# Side-chain preferences of a minibinder against a vitamin K epoxide reductase domain-containing protein

A loop tyrosine stands at one end of a largely helical, hydrophobic site on the target, a vitamin K epoxide reductase domain-containing protein from Cytophagales. A 69-residue minibinder lays two helices along this surface.

Target sequence: MKQERTAIDKIREDTSEVVRYRREIAALATLGLIDFSLISLFQLGYIRKLPDVPGRVFDTQQVNSSKEAVLFGLPDGVVSLGAYTATIGLAAAATRFKRPSQVLDVAMGAVLLGQAAGAAQYLFNMAAVQKKACIYCIAGAAINFAALKPLRRLLKRRD

Starting binder sequence: SPVTTDRITIKALEISLFIHFALIKKQGPSKLAYFLIIFNIIALYFAVQDLFDDADDDAADEEKKKKKN

Backbone model:
């Protein structure tokens, strides 16, 4: 099998895989939107309590009503919604232009890295300060960290 | 990604937009709150466009089948 023909097929396949990684990131961000919509409704007072996992460690309401649950003067759930919407918008915009857009993919990567850093911070706050766990926050952290894998693969193919 | 995921994405973006308007109602306007709304509207626009692109592909496939001799 000749490498020259395979190289052309590989270039076309790499373009298709870039779009696939953007869709994986957008799907993870959609899950993050659903997760943090529930948190945000609680933080804004539209729901009085969140369903919680039974156990002494789990107190989702304490975690999300704490002083650490405020970012830039806003409830951190609402800020996280903004970050997930930016991720989805950047992924869709990058795909729409029919060409790989390095600027949009890099911008999306910055948002995802910021969210992963924020997830590390609120995991630390749950462990060290509040000493309680929020199942919704843990799910959000897992989503944010899981998104780093397709992001790394996406950015590597842009080199 | 399946079509149902794209519809779920659009619904989730609509809910997020509602929550950002609710934020302004509860806490008052801020530059960040308006910025989040603008980003949410832009993201919704591109997600809807992605859905329309899928519909165009389906219509093209239907037309190819119809011109069969």
């Amino acid at each position: 099998m000749k490498q020259e023909r395979t190289a052309i097929d590989k270039i076309r396949e790499d373009t298709s895989e870039v779009v696939r990684y953007r869709r994986e990131i957008a799907a993870l961000a959609t899950l993050g939107l659903i997760d943090f919509s529930l948190i945000s409704l609680f933080q804004l007072g539209y729901i009085r309590k969140l369903p919680d996992v039974p156990g002494r460690v789990f107190d989702t309401q304490q975690v999300n009503s704490s002083k650490e649950a405020v970012l830039f003067g806003l409830p951190d759930g609402v800020v996280s919604l903004g970050a997930y919407t930016a991720t989805i918008g950047l992924a869709a915009a990058a795909t729409r232009f029919k060409r790989p857009s390095q600027v949009l993919d890099v911008a999306m990567g910055a948002v995802l890295l910021g969210q992963a850093a924020g997830a590390a911070q609120y995991l630390f706050n749950m462990a060290a300060v509040q000493k309680k766990a929020c199942i919704y926050c843990i799910a959000g952290a897992a989503i944010n960290f899981a998104a780093l894998k397709p992001l790394r693969r996406l950015l590597k193919r842009r080199d | 990604s399946p079509v149902t995921t794209d519809r779920i994405t659009i619904k989730a973006l609509e809910i997020s937009l509602f929550i950002h308007f609710a934020l302004i109602k509860k806490q008052g306007p801020s530059k960040l709150a308006y910025f989040l709304i603008i980003f949410n509207i832009i993201a919704l626009y591109f997600a809807v466009q992605d859905l329309f692109d899928d519909a165009d592909d389906d219509a093209a496939d239907e037309e190819k089948k119809k011109k069969k001799n």

All structures and changes in binding described here come from computation, not experiment. Binder helix 1 runs from a salt bridge with target R23 to the tyrosine, target Y46, and helix 2 returns past target G82 and T85 to R96. Each candidate carries substitutions in the binder and is built on, and compared with, the running best.

## Helix 1 and its contacts

With D6→N + S16→F, predicted affinity falls sharply. Binder D6 originally pairs with target R23, while binder S16 grazes target L33, L81 and T85. The candidate cannot be placed reliably on the target. Loss of the charge or crowding by the ring could each be responsible.

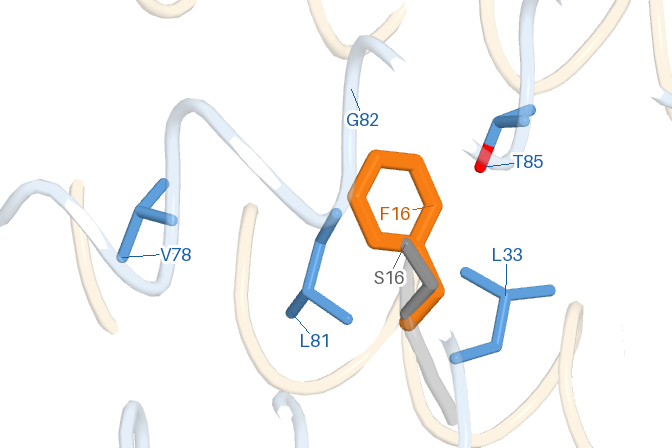
S16→F near target L33, L81 and T85, with the old side chain gray, the new one orange and target residues blue. In every panel, a dashed line is a polar contact in that particular model; the text goes by what most predictions agree on, which may be fewer bonds.

A22→L ranks higher and becomes the running best. Both side chains rest against target Y46, but leucine probably covers the ring more fully. Distant changes may also contribute: binder T4 gains packing against target R22 and A91 and a hydrogen bond to target T95, although binder I19 loses target S40 and binder L36 loosens from target G82.

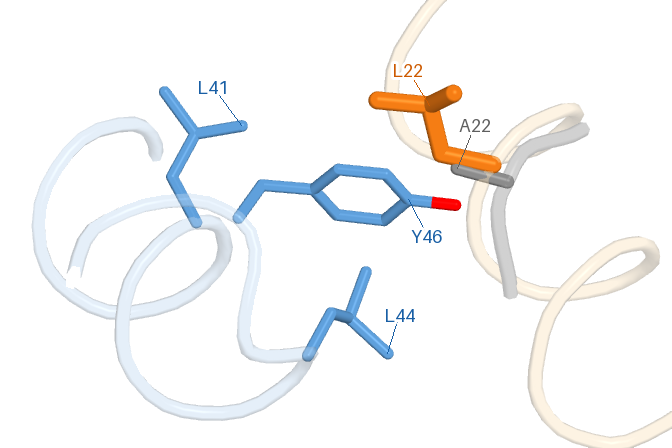
A22→L beside target L41, L44 and Y46.

T4→W is predicted to bind worse and is dropped. Threonine's packing and its hydrogen bond to target T95 disappear, and tryptophan finds no stable partner. A small hydroxyl-bearing side chain seems to suit this edge better than a bulky ring.

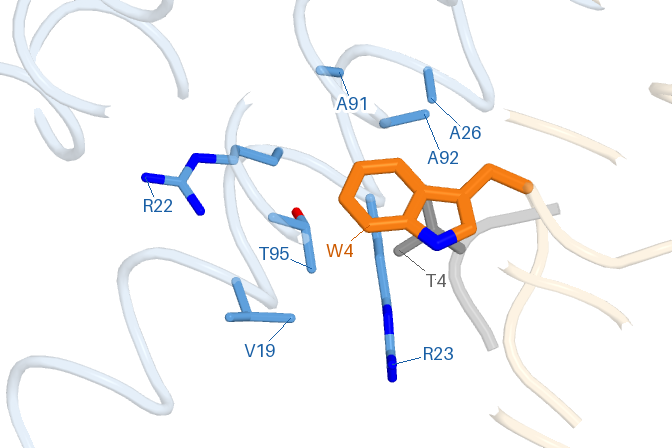
T4→W near target R22, A91 and T95, with the old binder overlaid on the new pose.

The predicted effect of H20→R is strongly negative. Histidine lies against target L81, whereas the arginine candidate has no dependable bound arrangement. A long, charged side chain is plausibly hard to accommodate on this nonpolar surface, and histidine stays.

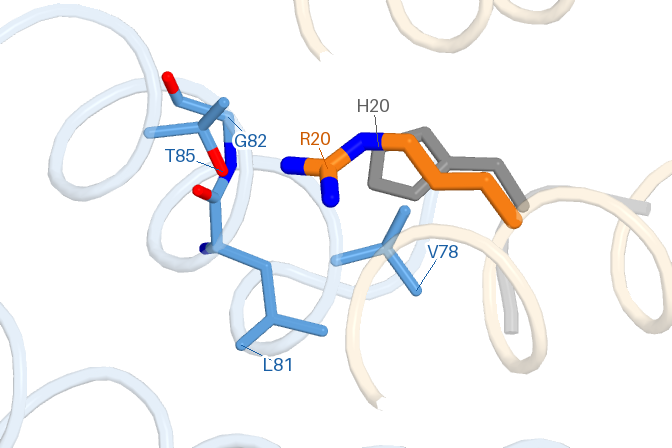
H20→R beside target V78, L81, G82 and T85.

With L23→N + K68→N, the modelled interface improves, and both substitutions carry forward. Binder position 23 keeps its contact with target L44 and exchanges target L74 for V78. Binder position 68 makes no lasting contact in either form. A compact polar residue may fit well beside the target loop, but neither substitution is tested alone.

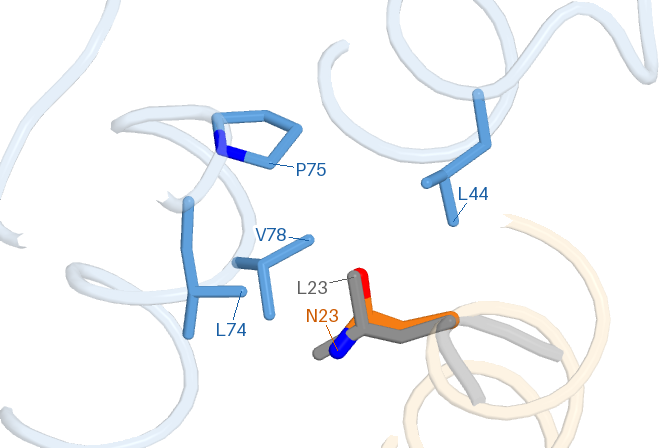
L23→N among target L44, L74, P75 and V78.

S16→I ranks far lower, so serine is retained. Serine only brushes target L33, S37, L81 and T85, while isoleucine presses against target L33 and L81. Added hydrophobic contact is thus no guarantee of benefit: the space may be too narrow for a branched side chain.

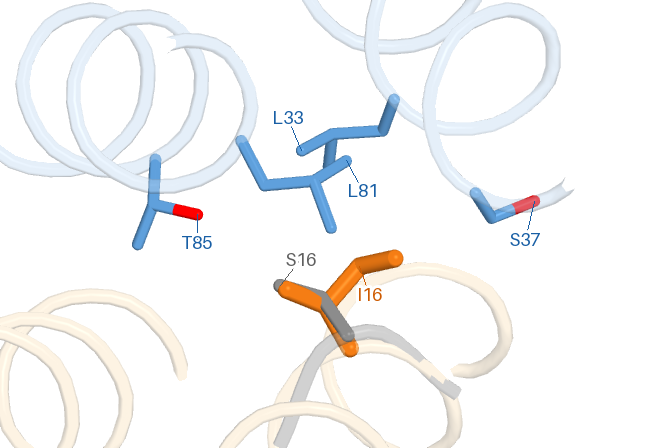
S16→I among target L33, S37, L81 and T85.

## The surface around target G82 and the flanking sites

Predicted affinity falls with L36→P, which is set aside. Leucine lightly touches target L74, V78 and G82, and proline keeps only the faint contact with the glycine. Lacking a backbone amide hydrogen, proline probably also disturbs helix 2. Binder L32 loses target L74, and a new salt bridge from binder D50 to target R96 does not compensate.

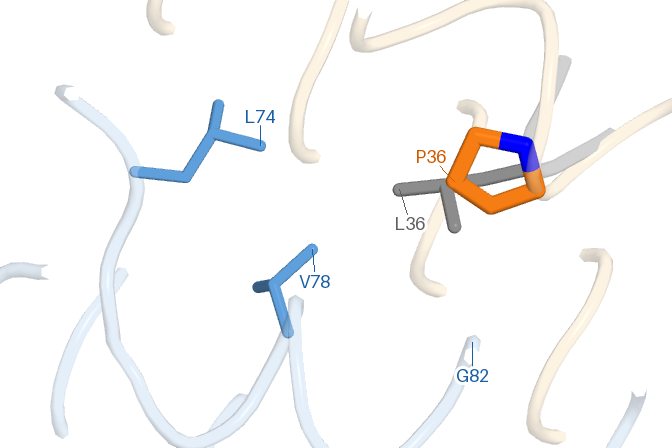
L36→P near target L74, V78 and G82.

Predicted affinity rises with L36→F, giving a new running best. Leucine's glancing contacts become firm packing against target L74, V78, V79 and G82. Glycine leaves a hollow on a helix surface, which the ring plausibly fills. Binder L32 also gains target F72, and binder D50 pairs with target R96.

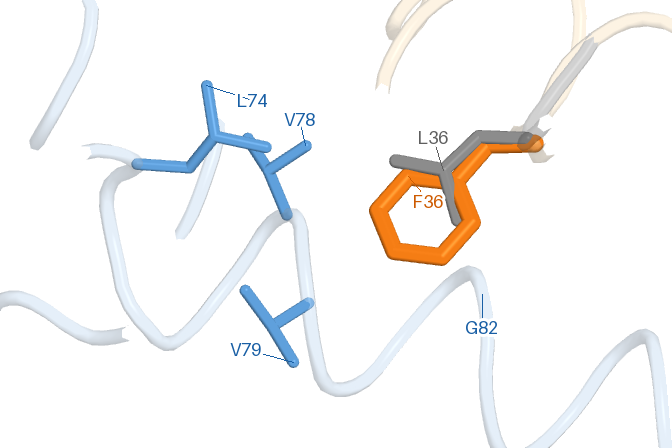
L36→F near target L74, V78, V79 and G82.

With F39→I, the modelled interface deteriorates, and the running best stands. Phenylalanine skims target T85, whereas isoleucine sits against target G82. Despite some added packing nearby, binder F36 loses target V78 and binder D50 loses its salt bridge to target R96. These losses may outweigh the gains.

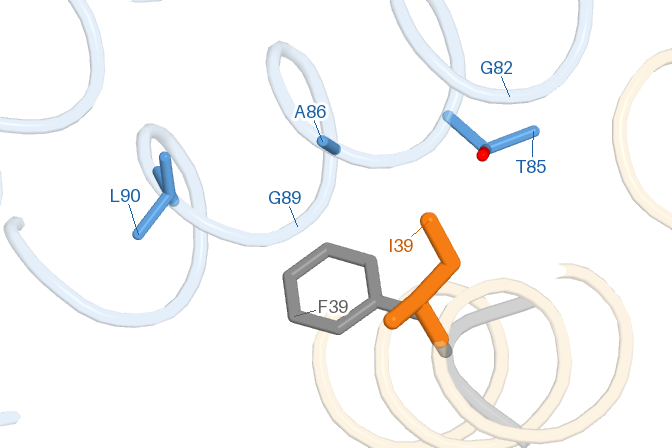
F39→I beside target G82, T85 and A86.

K26→R ranks lower and is not kept. Arginine preserves lysine's packing against target L44 and Y46 and adds a hydrogen bond to the backbone of that leucine. At the far end, however, binder D50 and D54 lose their salt bridges to target R96 and R23, respectively, and binder F46 leaves target A92. The local gain may come at the cost of a shifted binder.

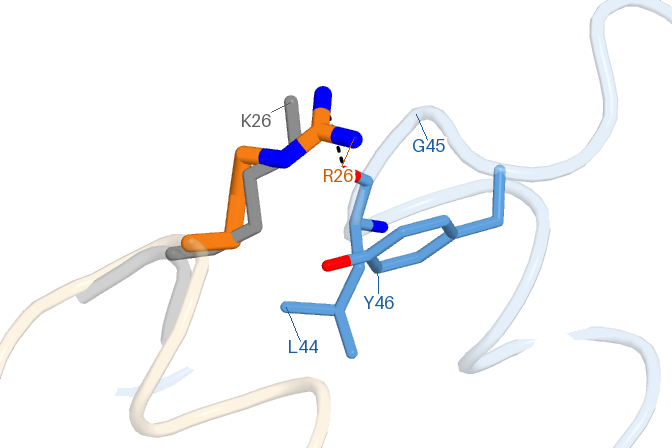
K26→R beside target L44, G45 and Y46.

F39→I + D50→Q is predicted to bind better, and the pair joins the running best. Isoleucine again trades a light touch on target T85 for packing against target G82. Glutamine gives up aspartate's salt bridge to target R96 and only grazes target R23, A92 and T95. Since F39→I alone ranks lower on the same background, D50→Q makes the difference when isoleucine is present. Perhaps a neutral residue costs less than an aspartate left unpaired.

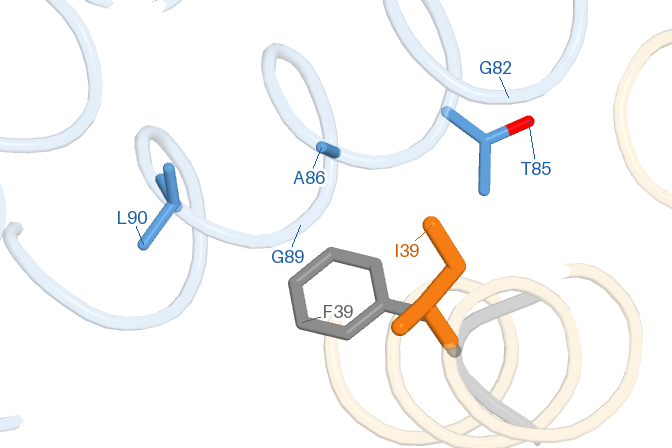
F39→I, from the paired substitution, near target G82, T85 and G89.

## The two ends of the site and the surface between them

K26→L + F46→V leaves predicted affinity about level and is not adopted. Binder position 26 keeps target L44 but loses Y46, and binder position 46 keeps target A92 and A93 but loses R96 and F97. New contacts from binder L22 and Q27 to target L44 may offset the losses.

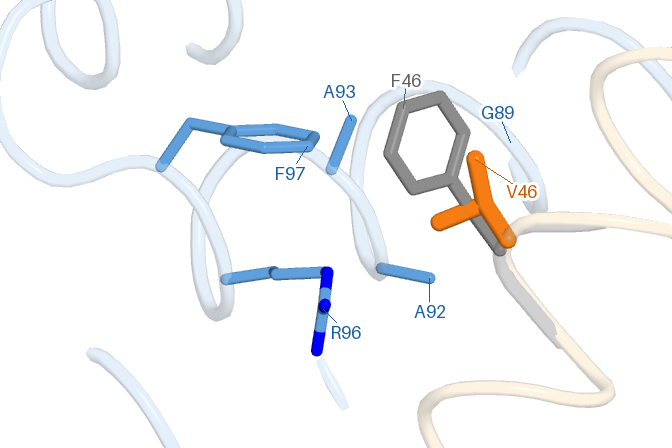
F46→V near target A92, A93, R96 and F97.

With A12→R + A43→S, the modelled interface deteriorates severely, and both alanines stay. Binder A12 ordinarily nestles against target L33, and binder A43 against target T85, but this candidate yields no trustworthy placement. A bulky charge facing leucine is a likely cause, although the serine cannot be excluded.

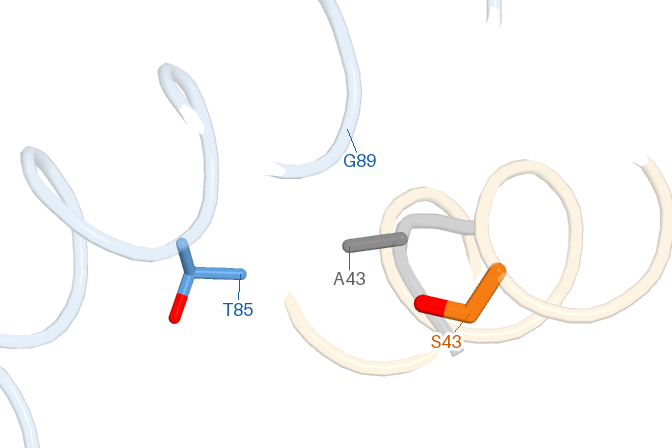
A43→S near target T85 and G89, with the candidate overlaid on the earlier design's pose.

F46→Q ranks about the same, leaving the running best unchanged. Of phenylalanine's contacts with target A92, A93, R96 and F97, glutamine retains only A93, and binder D53 loses a salt bridge to target R96. The contacts do not explain this tolerance, but the ring appears dispensable.

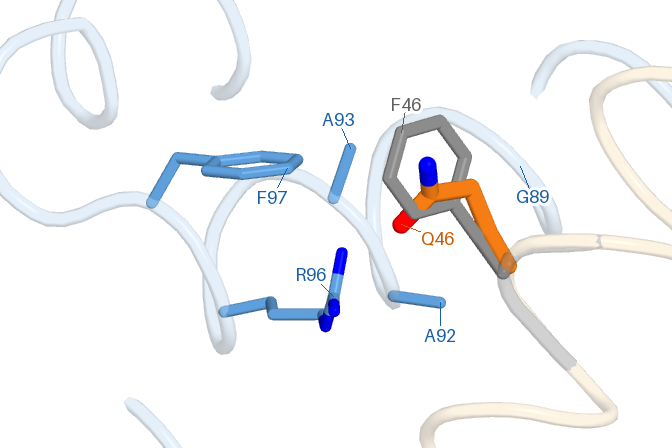
F46→Q near target A92, A93, R96 and F97.

The predicted effect of K26→M is roughly neutral, and lysine remains. Methionine just reaches target L44, where lysine lies against both target L44 and Y46. Neighbours may take up the slack, as binder F18 now meets target Y46 and binder L22 meets target L44.

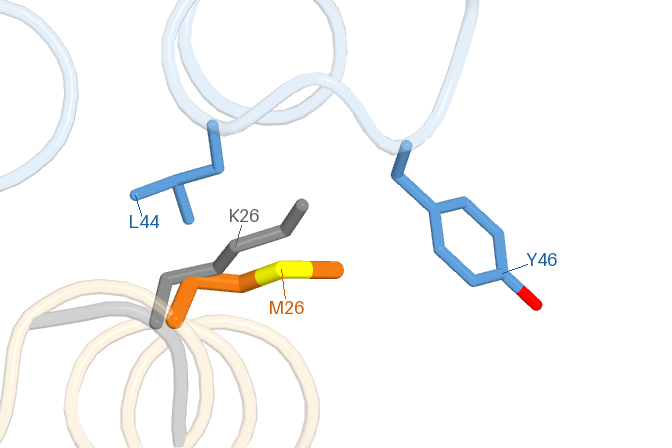
K26→M beside target L44 and Y46.

I8→Q + T9→I is predicted to bind about as well and is not carried forward. Binder position 8 remains marginal to target T30. At binder position 9, packing replaces the hydrogen bond to target T30, and contact with target I88 persists, while binder A43 loses target T85. Nonpolar contact may roughly make up for the lost hydrogen bond.

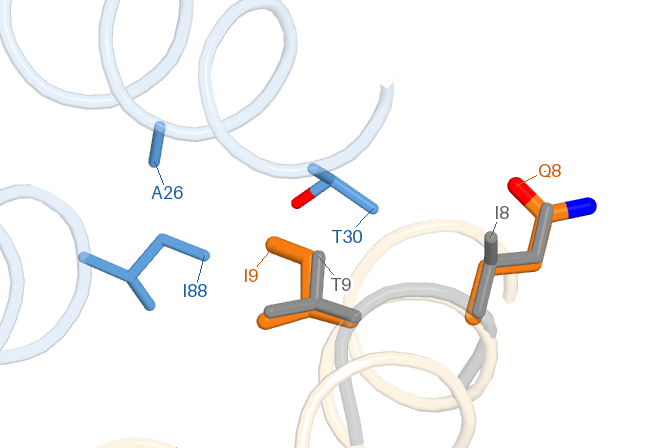
I8→Q + T9→I near target A26, T30 and I88.

L22→W + N23→F has a negative predicted effect and is discarded. Tryptophan adds target L44 to the existing Y46 contact, and phenylalanine keeps target L44 while exchanging V78 for L74 and P75. However, binder K26 loses both its partners, and binder I39 leaves target G82. Two large rings may overcrowd this end.

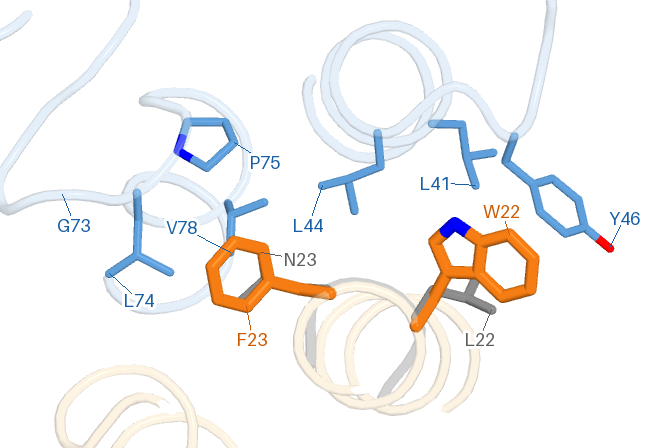
L22→W + N23→F among target L44, Y46, L74 and P75.

S16→P + N40→F ranks far lower and is also discarded. Both original residues lie by target T85, serine loosely and asparagine closely, and the candidate has no well-defined binding mode. Proline could distort helix 1 and phenylalanine could overfill the centre, but their effects cannot be separated.

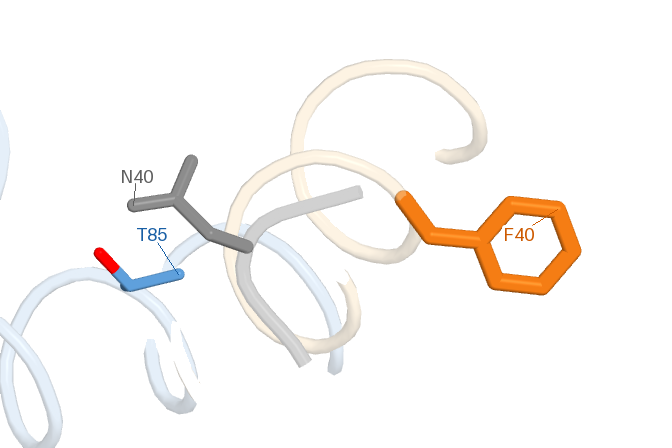
N40→F beside target T85, with the candidate overlaid on the earlier design's pose.

## The whole interface

The best design overall carries A22→L + L23→N + L36→F + F39→I + D50→Q + K68→N. It is predicted to bind far better than the start, and its interface is modelled with confidence.

Final binder sequence: SPVTTDRITIKALEISLFIHFLNIKKQGPSKLAYFFIIINIIALYFAVQQLFDDADDDAADEEKKKKNN

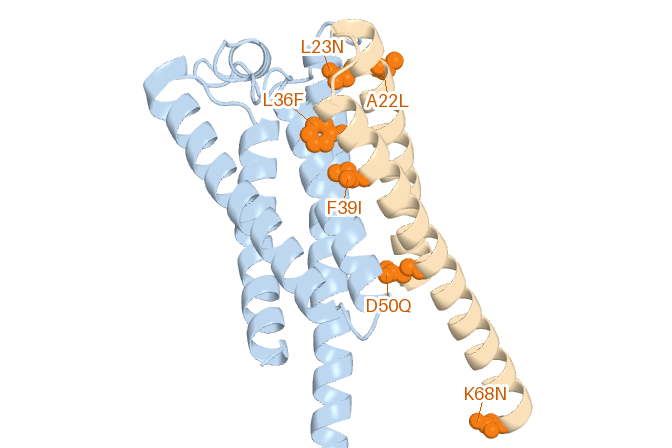
The final complex, with the target pale blue, the binder pale orange and side chains that differ from the start as orange spheres.

The predictions favor hydrophobic bulk at particular places: leucine at binder position 22 against target Y46, and phenylalanine at binder position 36 over target L74, V79 and G82. Binder L13, I19 and L32 supply further packing, although they are never varied. At the charged end, binder D6 and D54 pair with target R23, and binder D53 with target R96. In the binder, I39 is favored only alongside Q50, and N23 is supported only as a pair with N68.

Along the rest of the binder, the predictions favor keeping T4, a small serine at 16 and histidine at 20. Paired substitutions suggest, less directly, keeping A12, N40 and A43 compact. Positions 8, 9 and 46 are more permissive, and position 26 accepts lysine, methionine or, in a pair, leucine more readily than arginine. The changes to avoid are proline within the helices, arginine facing the nonpolar centre, bulk at position 16, and large rings at 22 and 23 together.